# A minibinder for a bacterial carrier domain

A phenylalanine sits on a helix of our target, its greasy ring within reach of a partner. The target is a bacterial carrier domain-containing protein, and the site around that ring has two characters: a largely hydrophobic helical face and, beside it, an acidic stretch running from another helix into a loop. Everything said here about structures and binding comes from computational prediction, with nothing measured.

Here is the target: MASLKDTILEYVKNEYLEEGSDEEITYDTALISGGIVDSFSMISLKVFLETKFNIDIPDAKASPEAFDSVNNIVKLLKEFSVEDGSASGGNAK

And here is the starting design, a helical minibinder of 74 residues: SEEERRLRLRQVRRFGEMTISALKESEKPEELFKKYKRILEMFYNSDEFSDEAKELIKKYIDRLEEARAEKLAQ

Backbone model:
């Protein structure tokens, strides 16, 4: 079963880590404030979420805080009723 | 650095492919075209991208316009 946060985590790792990088991204890693995802990438991430989950995220909801971690992104997606039907027994704690 | 360069080019390519695919599948291609073209042009005009990345962005703008024209011809 693929959980929502694992789906987002894999996308973020695949898109924003250099090939062969030994950097690690977890569910709580600071994506925006930690410098992994810049303003260009935040725009592309928003478009990915909208197309993947067939939702429209208003600019007012697409803040750097809302996108600053995988856990925060999942919280945002739940506001749009995107299903998290198979959490793997793990919140980020 | 070379790793950062390759990463940015991959990001541009994947974003460009995603916008074209979404446009081709859309029931509202004019709205998506306007949205994606504006985003791609903003990237093209940004000082944050290398000349190589901007050339790739320009190619995706052209491909997006072609996909739009094909949708309108149907």

In the starting model, the binder's first helix ran past the target's N14 to E19, then laid F15 and M18 against the target's S44, V47 and F48. The second helix and the following loop covered the target's I43 and that phenylalanine, F40.

Each mutant was made from the best design so far, which I'll call the incumbent, and compared with it. Mutations always refer to the binder.

## Q11A

We began with Q11A, which was classified as lowering predicted affinity. In the binder's first helix, glutamine had hydrogen-bonded to the backbone of the target's E15 and rested against its Y16 and F40. Alanine kept only the F40 contact. The binder's R10 and R14 picked up backbone hydrogen bonds, but its L7 slipped off the target's L17. A methyl group was probably too small for this space.

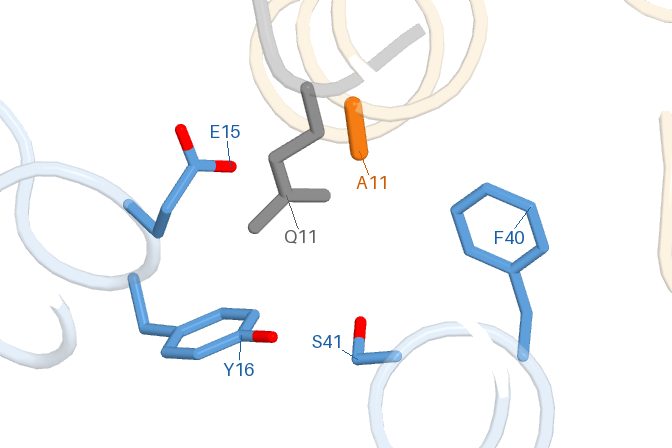
Q11A beside the target's E15, Y16, F40 and S41, with the old side chain gray, the new one orange and target residues blue. Throughout, dashed lines are the polar contacts of just the one model drawn; some don't hold up in repeat predictions, and the text doesn't count them.

## E3G

For E3G, the modelled binding was stronger than the incumbent's. Near the start of the first helix, the glutamate had leaned on the target's E18, whereas glycine hardly reached it. Removing an acid from beside another acid may have eased repulsion, though simply removing bulk could also have helped. E3G became the incumbent.

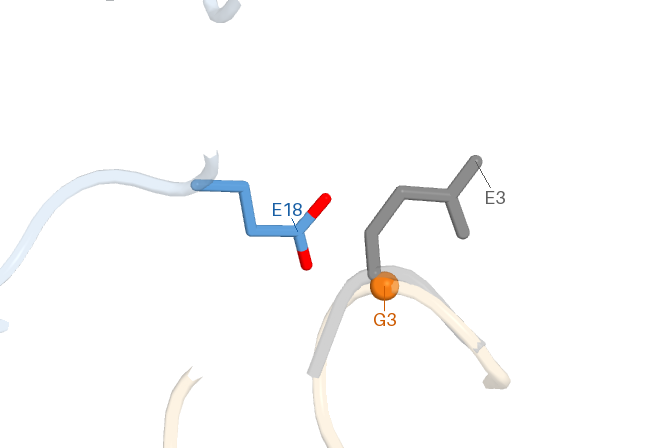
E3G next to the target's E18.

## A69K

With A69K in place, the binder was predicted to match the incumbent. This position is in the third helix, and neither alanine nor lysine made a lasting contact with the target. The added charge apparently had nothing to work on, and it was not kept.

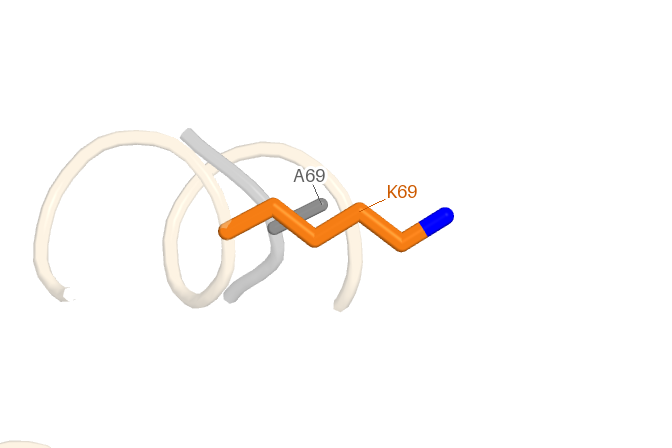
A69K, with no target residue close enough to draw.

## G3K/T19A

Swapping in G3K/T19A left a weaker binder in the prediction. You might expect lysine to suit the target's E18, and it did lie against it, but without a salt bridge. The binder's L7 also lost touch with the target's L17. Position 19, farther along the first helix, had no persistent contact as threonine or alanine. A long side chain at position 3 may have disturbed the fit to the loop, but we can't separate the two mutations. E3G stayed.

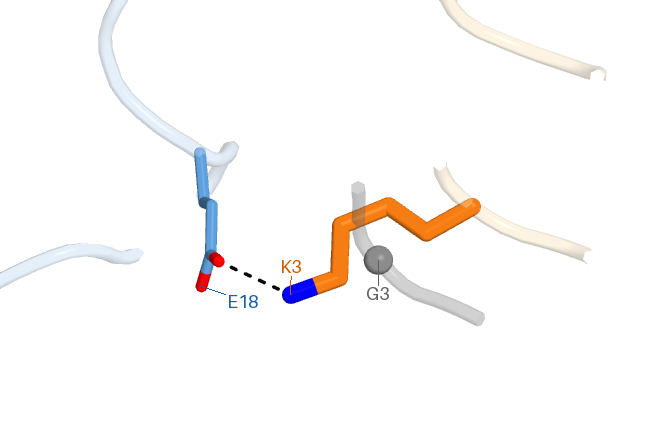
G3K alongside the target's E18.

## F43Y

F43Y fell in the affinity-reducing class, as computed. From the second helix, the binder's phenylalanine had nestled against the target's F40 and I43. Tyrosine held on to F40 and even hydrogen-bonded to its backbone, but gave up I43. I'd infer that the new bond did not repay the lost hydrophobic packing, and the mutation was dropped.

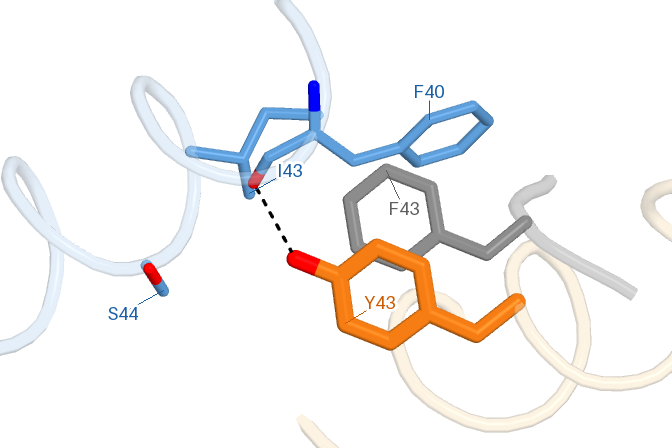
F43Y among the target's F40, I43 and S44.

## V12R/R14F

The V12R/R14F mutant was predicted to bind far more weakly than the incumbent. Both positions are in the first helix. Valine had only grazed the target's F40, and arginine in its place found no stable partner. At position 14, a salt bridge to the target's E15 gave way to a ring lying on the target's Y11. Losing that charge pair is a plausible cause, although V12R may have shared the blame.

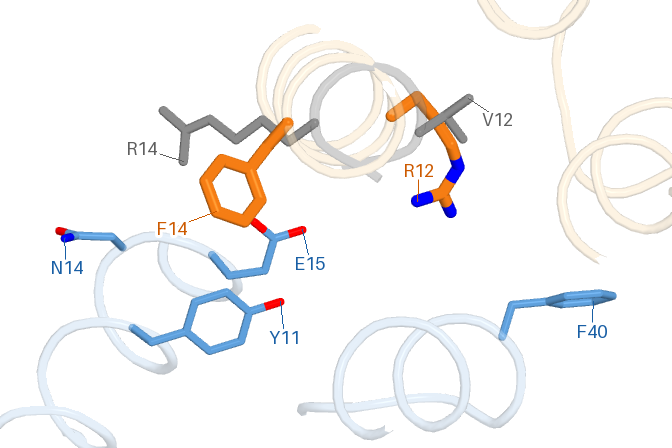
V12R/R14F with the target's Y11, N14, E15 and F40.

## L7P/R14F

Carrying L7P/R14F, the binder underperformed the incumbent in the model. Leucine, in the first helix, had spread across the target's Y16, L17 and E18; proline just brushed E18, and it also tends to distort helices. The binder's F14 touched the target's Y11 and E15 but could form no salt bridge, and its R10 lost hydrogen bonds to the backbone of the target's N14 and L17. Either mutation could have done the harm, and neither was kept.

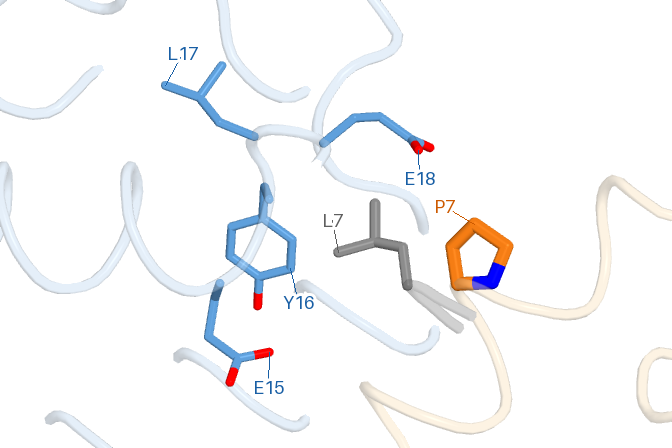
L7P facing the target's E15, Y16, L17 and E18.

## L7A

Putting in L7A alone gave weaker predicted binding. Alanine suits a helix well, yet it kept none of leucine's contacts, and the binder's R10 let go of the target's L17 backbone. A new salt bridge from the binder's K35 to the target's D56 did not make up for this. The leucine side chain itself therefore seemed to hold the loop, and it stayed.

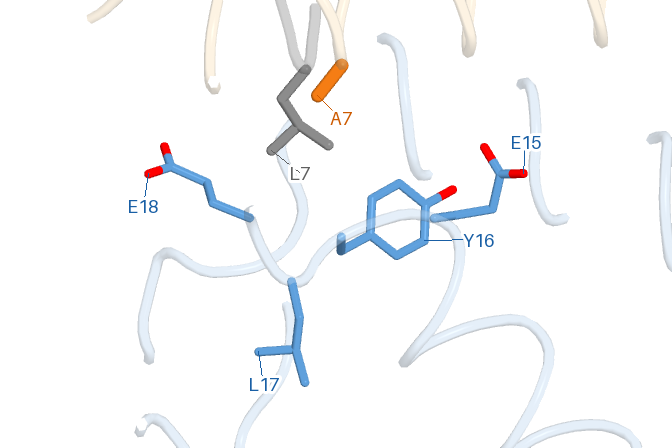
L7A opposite the target's E15, Y16, L17 and E18.

## R10Y

R10Y came out as affinity-neutral in the prediction. From the first helix, arginine had donated hydrogen bonds to the backbone of the target's N14 and L17. Tyrosine instead lay against the target's E15 and hydrogen-bonded to it. One set of polar contacts seemed to stand in for the other, and with nothing gained, arginine remained.

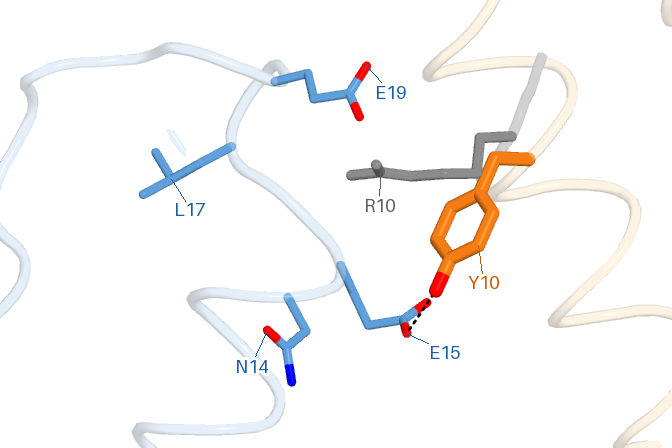
R10Y near the target's N14, E15, L17 and E19.

## M18Y

With M18Y, computed binding was much weaker than the incumbent's. Methionine had reached from the first helix onto the target's V47 and F48. Tyrosine left both and settled on the target's T51. A flexible, nonpolar chain could presumably follow that surface where a rigid ring with a hydroxyl could not. Methionine was retained.

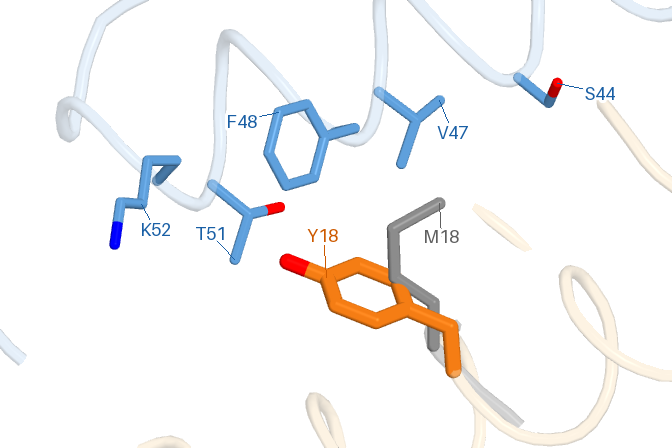
M18Y with the target's S44, V47, F48, T51 and K52.

## R14E/F43M

With R14E/F43M, the binder was predicted to fall short of the incumbent. The salt bridge to the target's E15 became an encounter between like charges, and the binder's R10 lost its bond to the target's L17 backbone. Methionine, like tyrosine before it, kept the target's F40 but missed its I43. Both changes looked unfavorable, though their shares are unknown, and both were discarded.

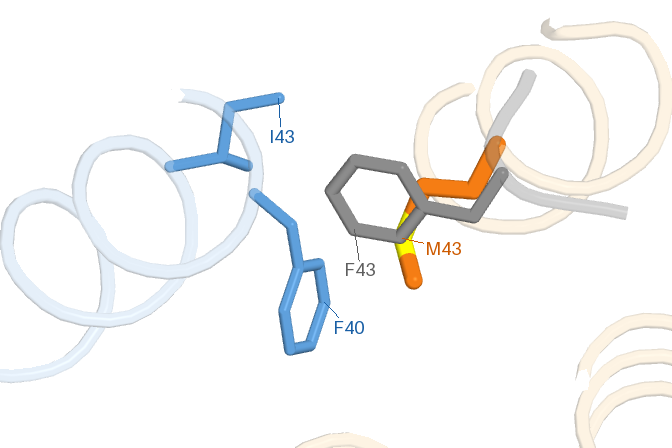
F43M beside the target's F40 and I43.

## F49M

Substituting F49M left an equally good binder, by prediction. In the loop after the second helix, methionine lay against the target's F40 just as phenylalanine had, and the binder's R8 also came to rest on that ring. Hydrophobic contact here apparently did not require an aromatic side chain. The incumbent was unchanged.

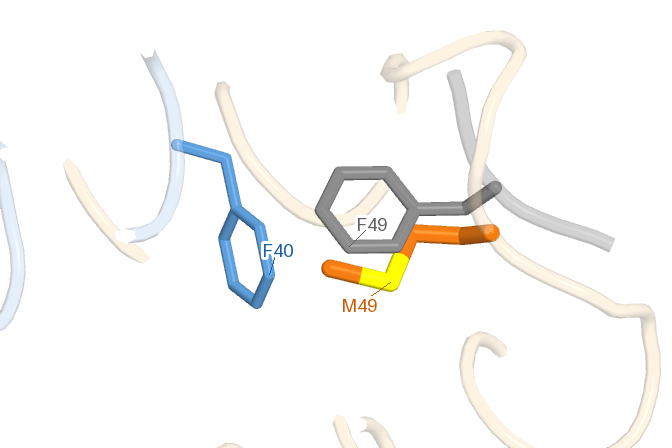
F49M against the target's F40.

## Q11M/T19L

Q11M/T19L was classified as strongly enhancing predicted affinity. Methionine gave up glutamine's hydrogen bond to the target's E15 backbone and packed against the target's S41. Leucine lightly touched the target's V47, where threonine had made no regular contact.

Remember that alanine at position 11 also lost that hydrogen bond and fared worse. The bond was evidently dispensable in this mutant, and filling the space may matter more. Leucine may have extended the hydrophobic face or steadied the helix. These modest contact changes don't fully explain so large a gain, and neither mutation was tested alone. Both joined E3G in the new incumbent.

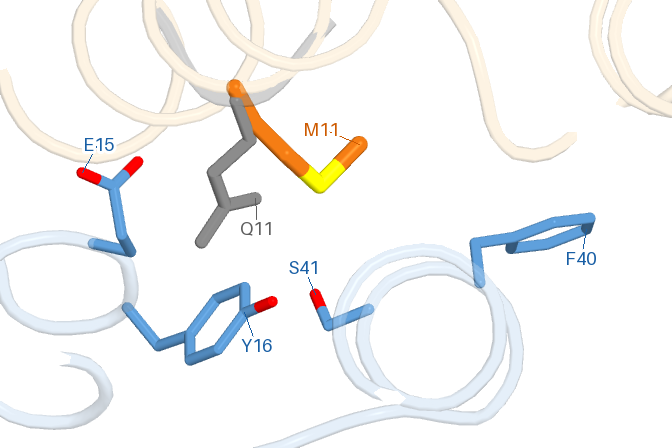
Q11M amid the target's E15, Y16, F40 and S41.

## L7W/I39V

For L7W/I39V, the expected binding was far weaker than the new incumbent's. Tryptophan touched the target's Y16 and hydrogen-bonded to its E15 backbone, but abandoned its L17 and E18. The backbone hydrogen bonds linking the binder's E4 to the target's E18, and the binder's R10 to the target's L17, went too. In the second helix, valine still met the target's I43 as isoleucine had. The contacts pointed toward an oversized tryptophan, without clearing I39V, and the pair was rejected.

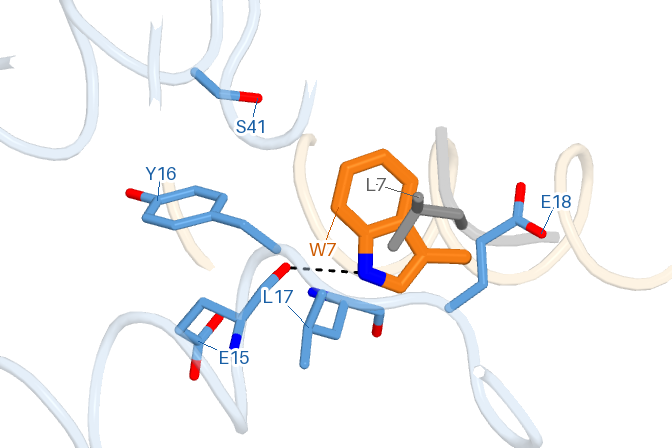
L7W with the target's E15, Y16, L17, E18 and S41.

## R14Q/Y36Q

With R14Q/Y36Q installed, the binder was predicted to trail the incumbent by a wide margin. Arginine had paired with the target's E15 and hydrogen-bonded to its N14 backbone, while tyrosine, in the second helix, had covered the target's V47. The mutant could not be placed reliably on the target, so I can't tell you what either glutamine did. Weakening both parts of the interface at once may have been too much, and the incumbent stood.

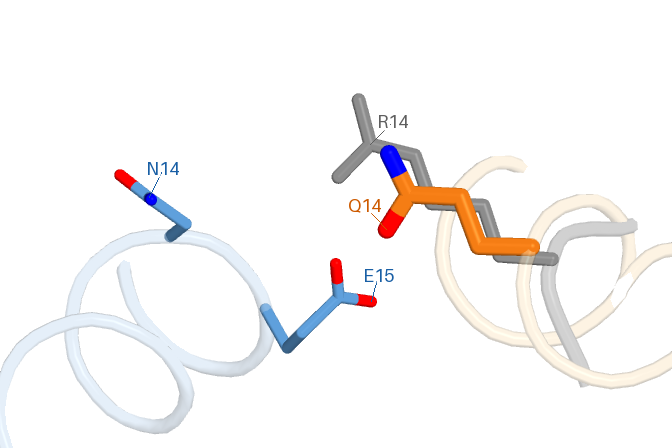
R14Q near the target's N14 and E15.

## L7I

Exchanging leucine for its isomer, L7I, left a much weaker binder in the model. Isoleucine kept the target's E18 but lost its Y16 and L17, and the backbone hydrogen bond between the binder's E4 and the target's E18 disappeared. Isoleucine is just as large and greasy as leucine but branches closer to the backbone, so shape was the likely problem. Leucine stayed.

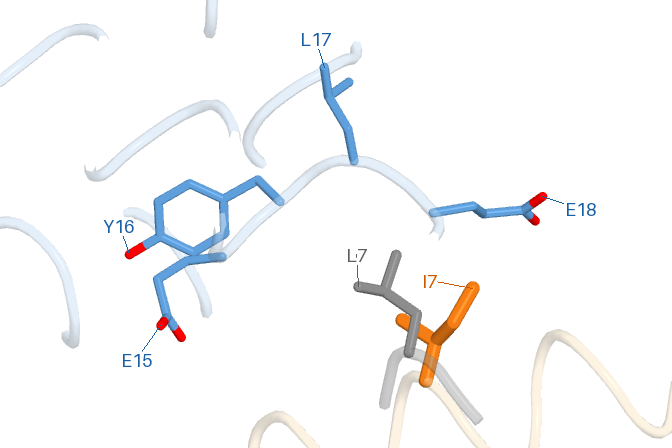
L7I across from the target's E15, Y16, L17 and E18.

## The resulting design

The best design overall was E3G/Q11M/T19L, with a confidently modelled interface and far better predicted binding than the starting design.

Here is its sequence: SEGERRLRLRMVRRFGEMLISALKESEKPEELFKKYKRILEMFYNSDEFSDEAKELIKKYIDRLEEARAEKLAQ

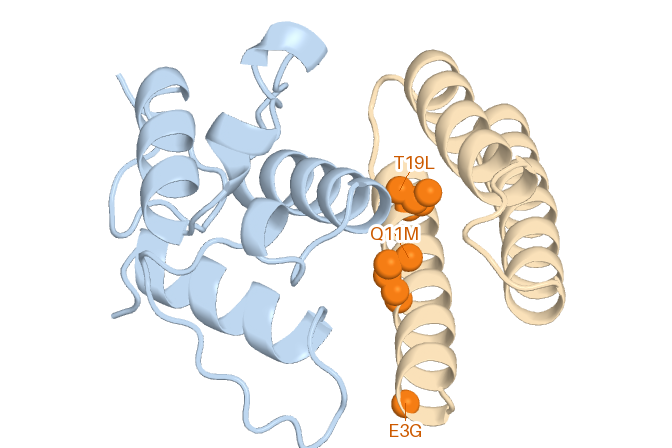
The whole final complex, with the target pale blue, the binder pale orange and side chains that differ from the start as orange spheres.

## What this target wants

Along the target's acidic stretch, the predictions favored leucine at binder position 7, fitted against the target's Y16, L17 and E18. They favored arginine at position 14, opposite the target's E15, although that residue was only ever changed alongside another. Position 10 accepted arginine or tyrosine, both hydrogen-bond donors, and position 3 did best as glycine.

On the hydrophobic face, they favored methionine at binder position 18 for the target's V47 and F48, phenylalanine at 43 to span the target's F40 and I43, and methionine at 11 together with leucine at 19. Position 49 took phenylalanine or methionine. The binder's F15, Y36 and I39 also lined this face, but their individual worth went untested.

The predictions argued against reshaping L7, shrinking position 11 to alanine, putting tyrosine at 18 or 43, and probably placing an acid opposite the target's E15. Above all, they did not favor a new hydrogen bond bought at the cost of well-fitted hydrophobic packing.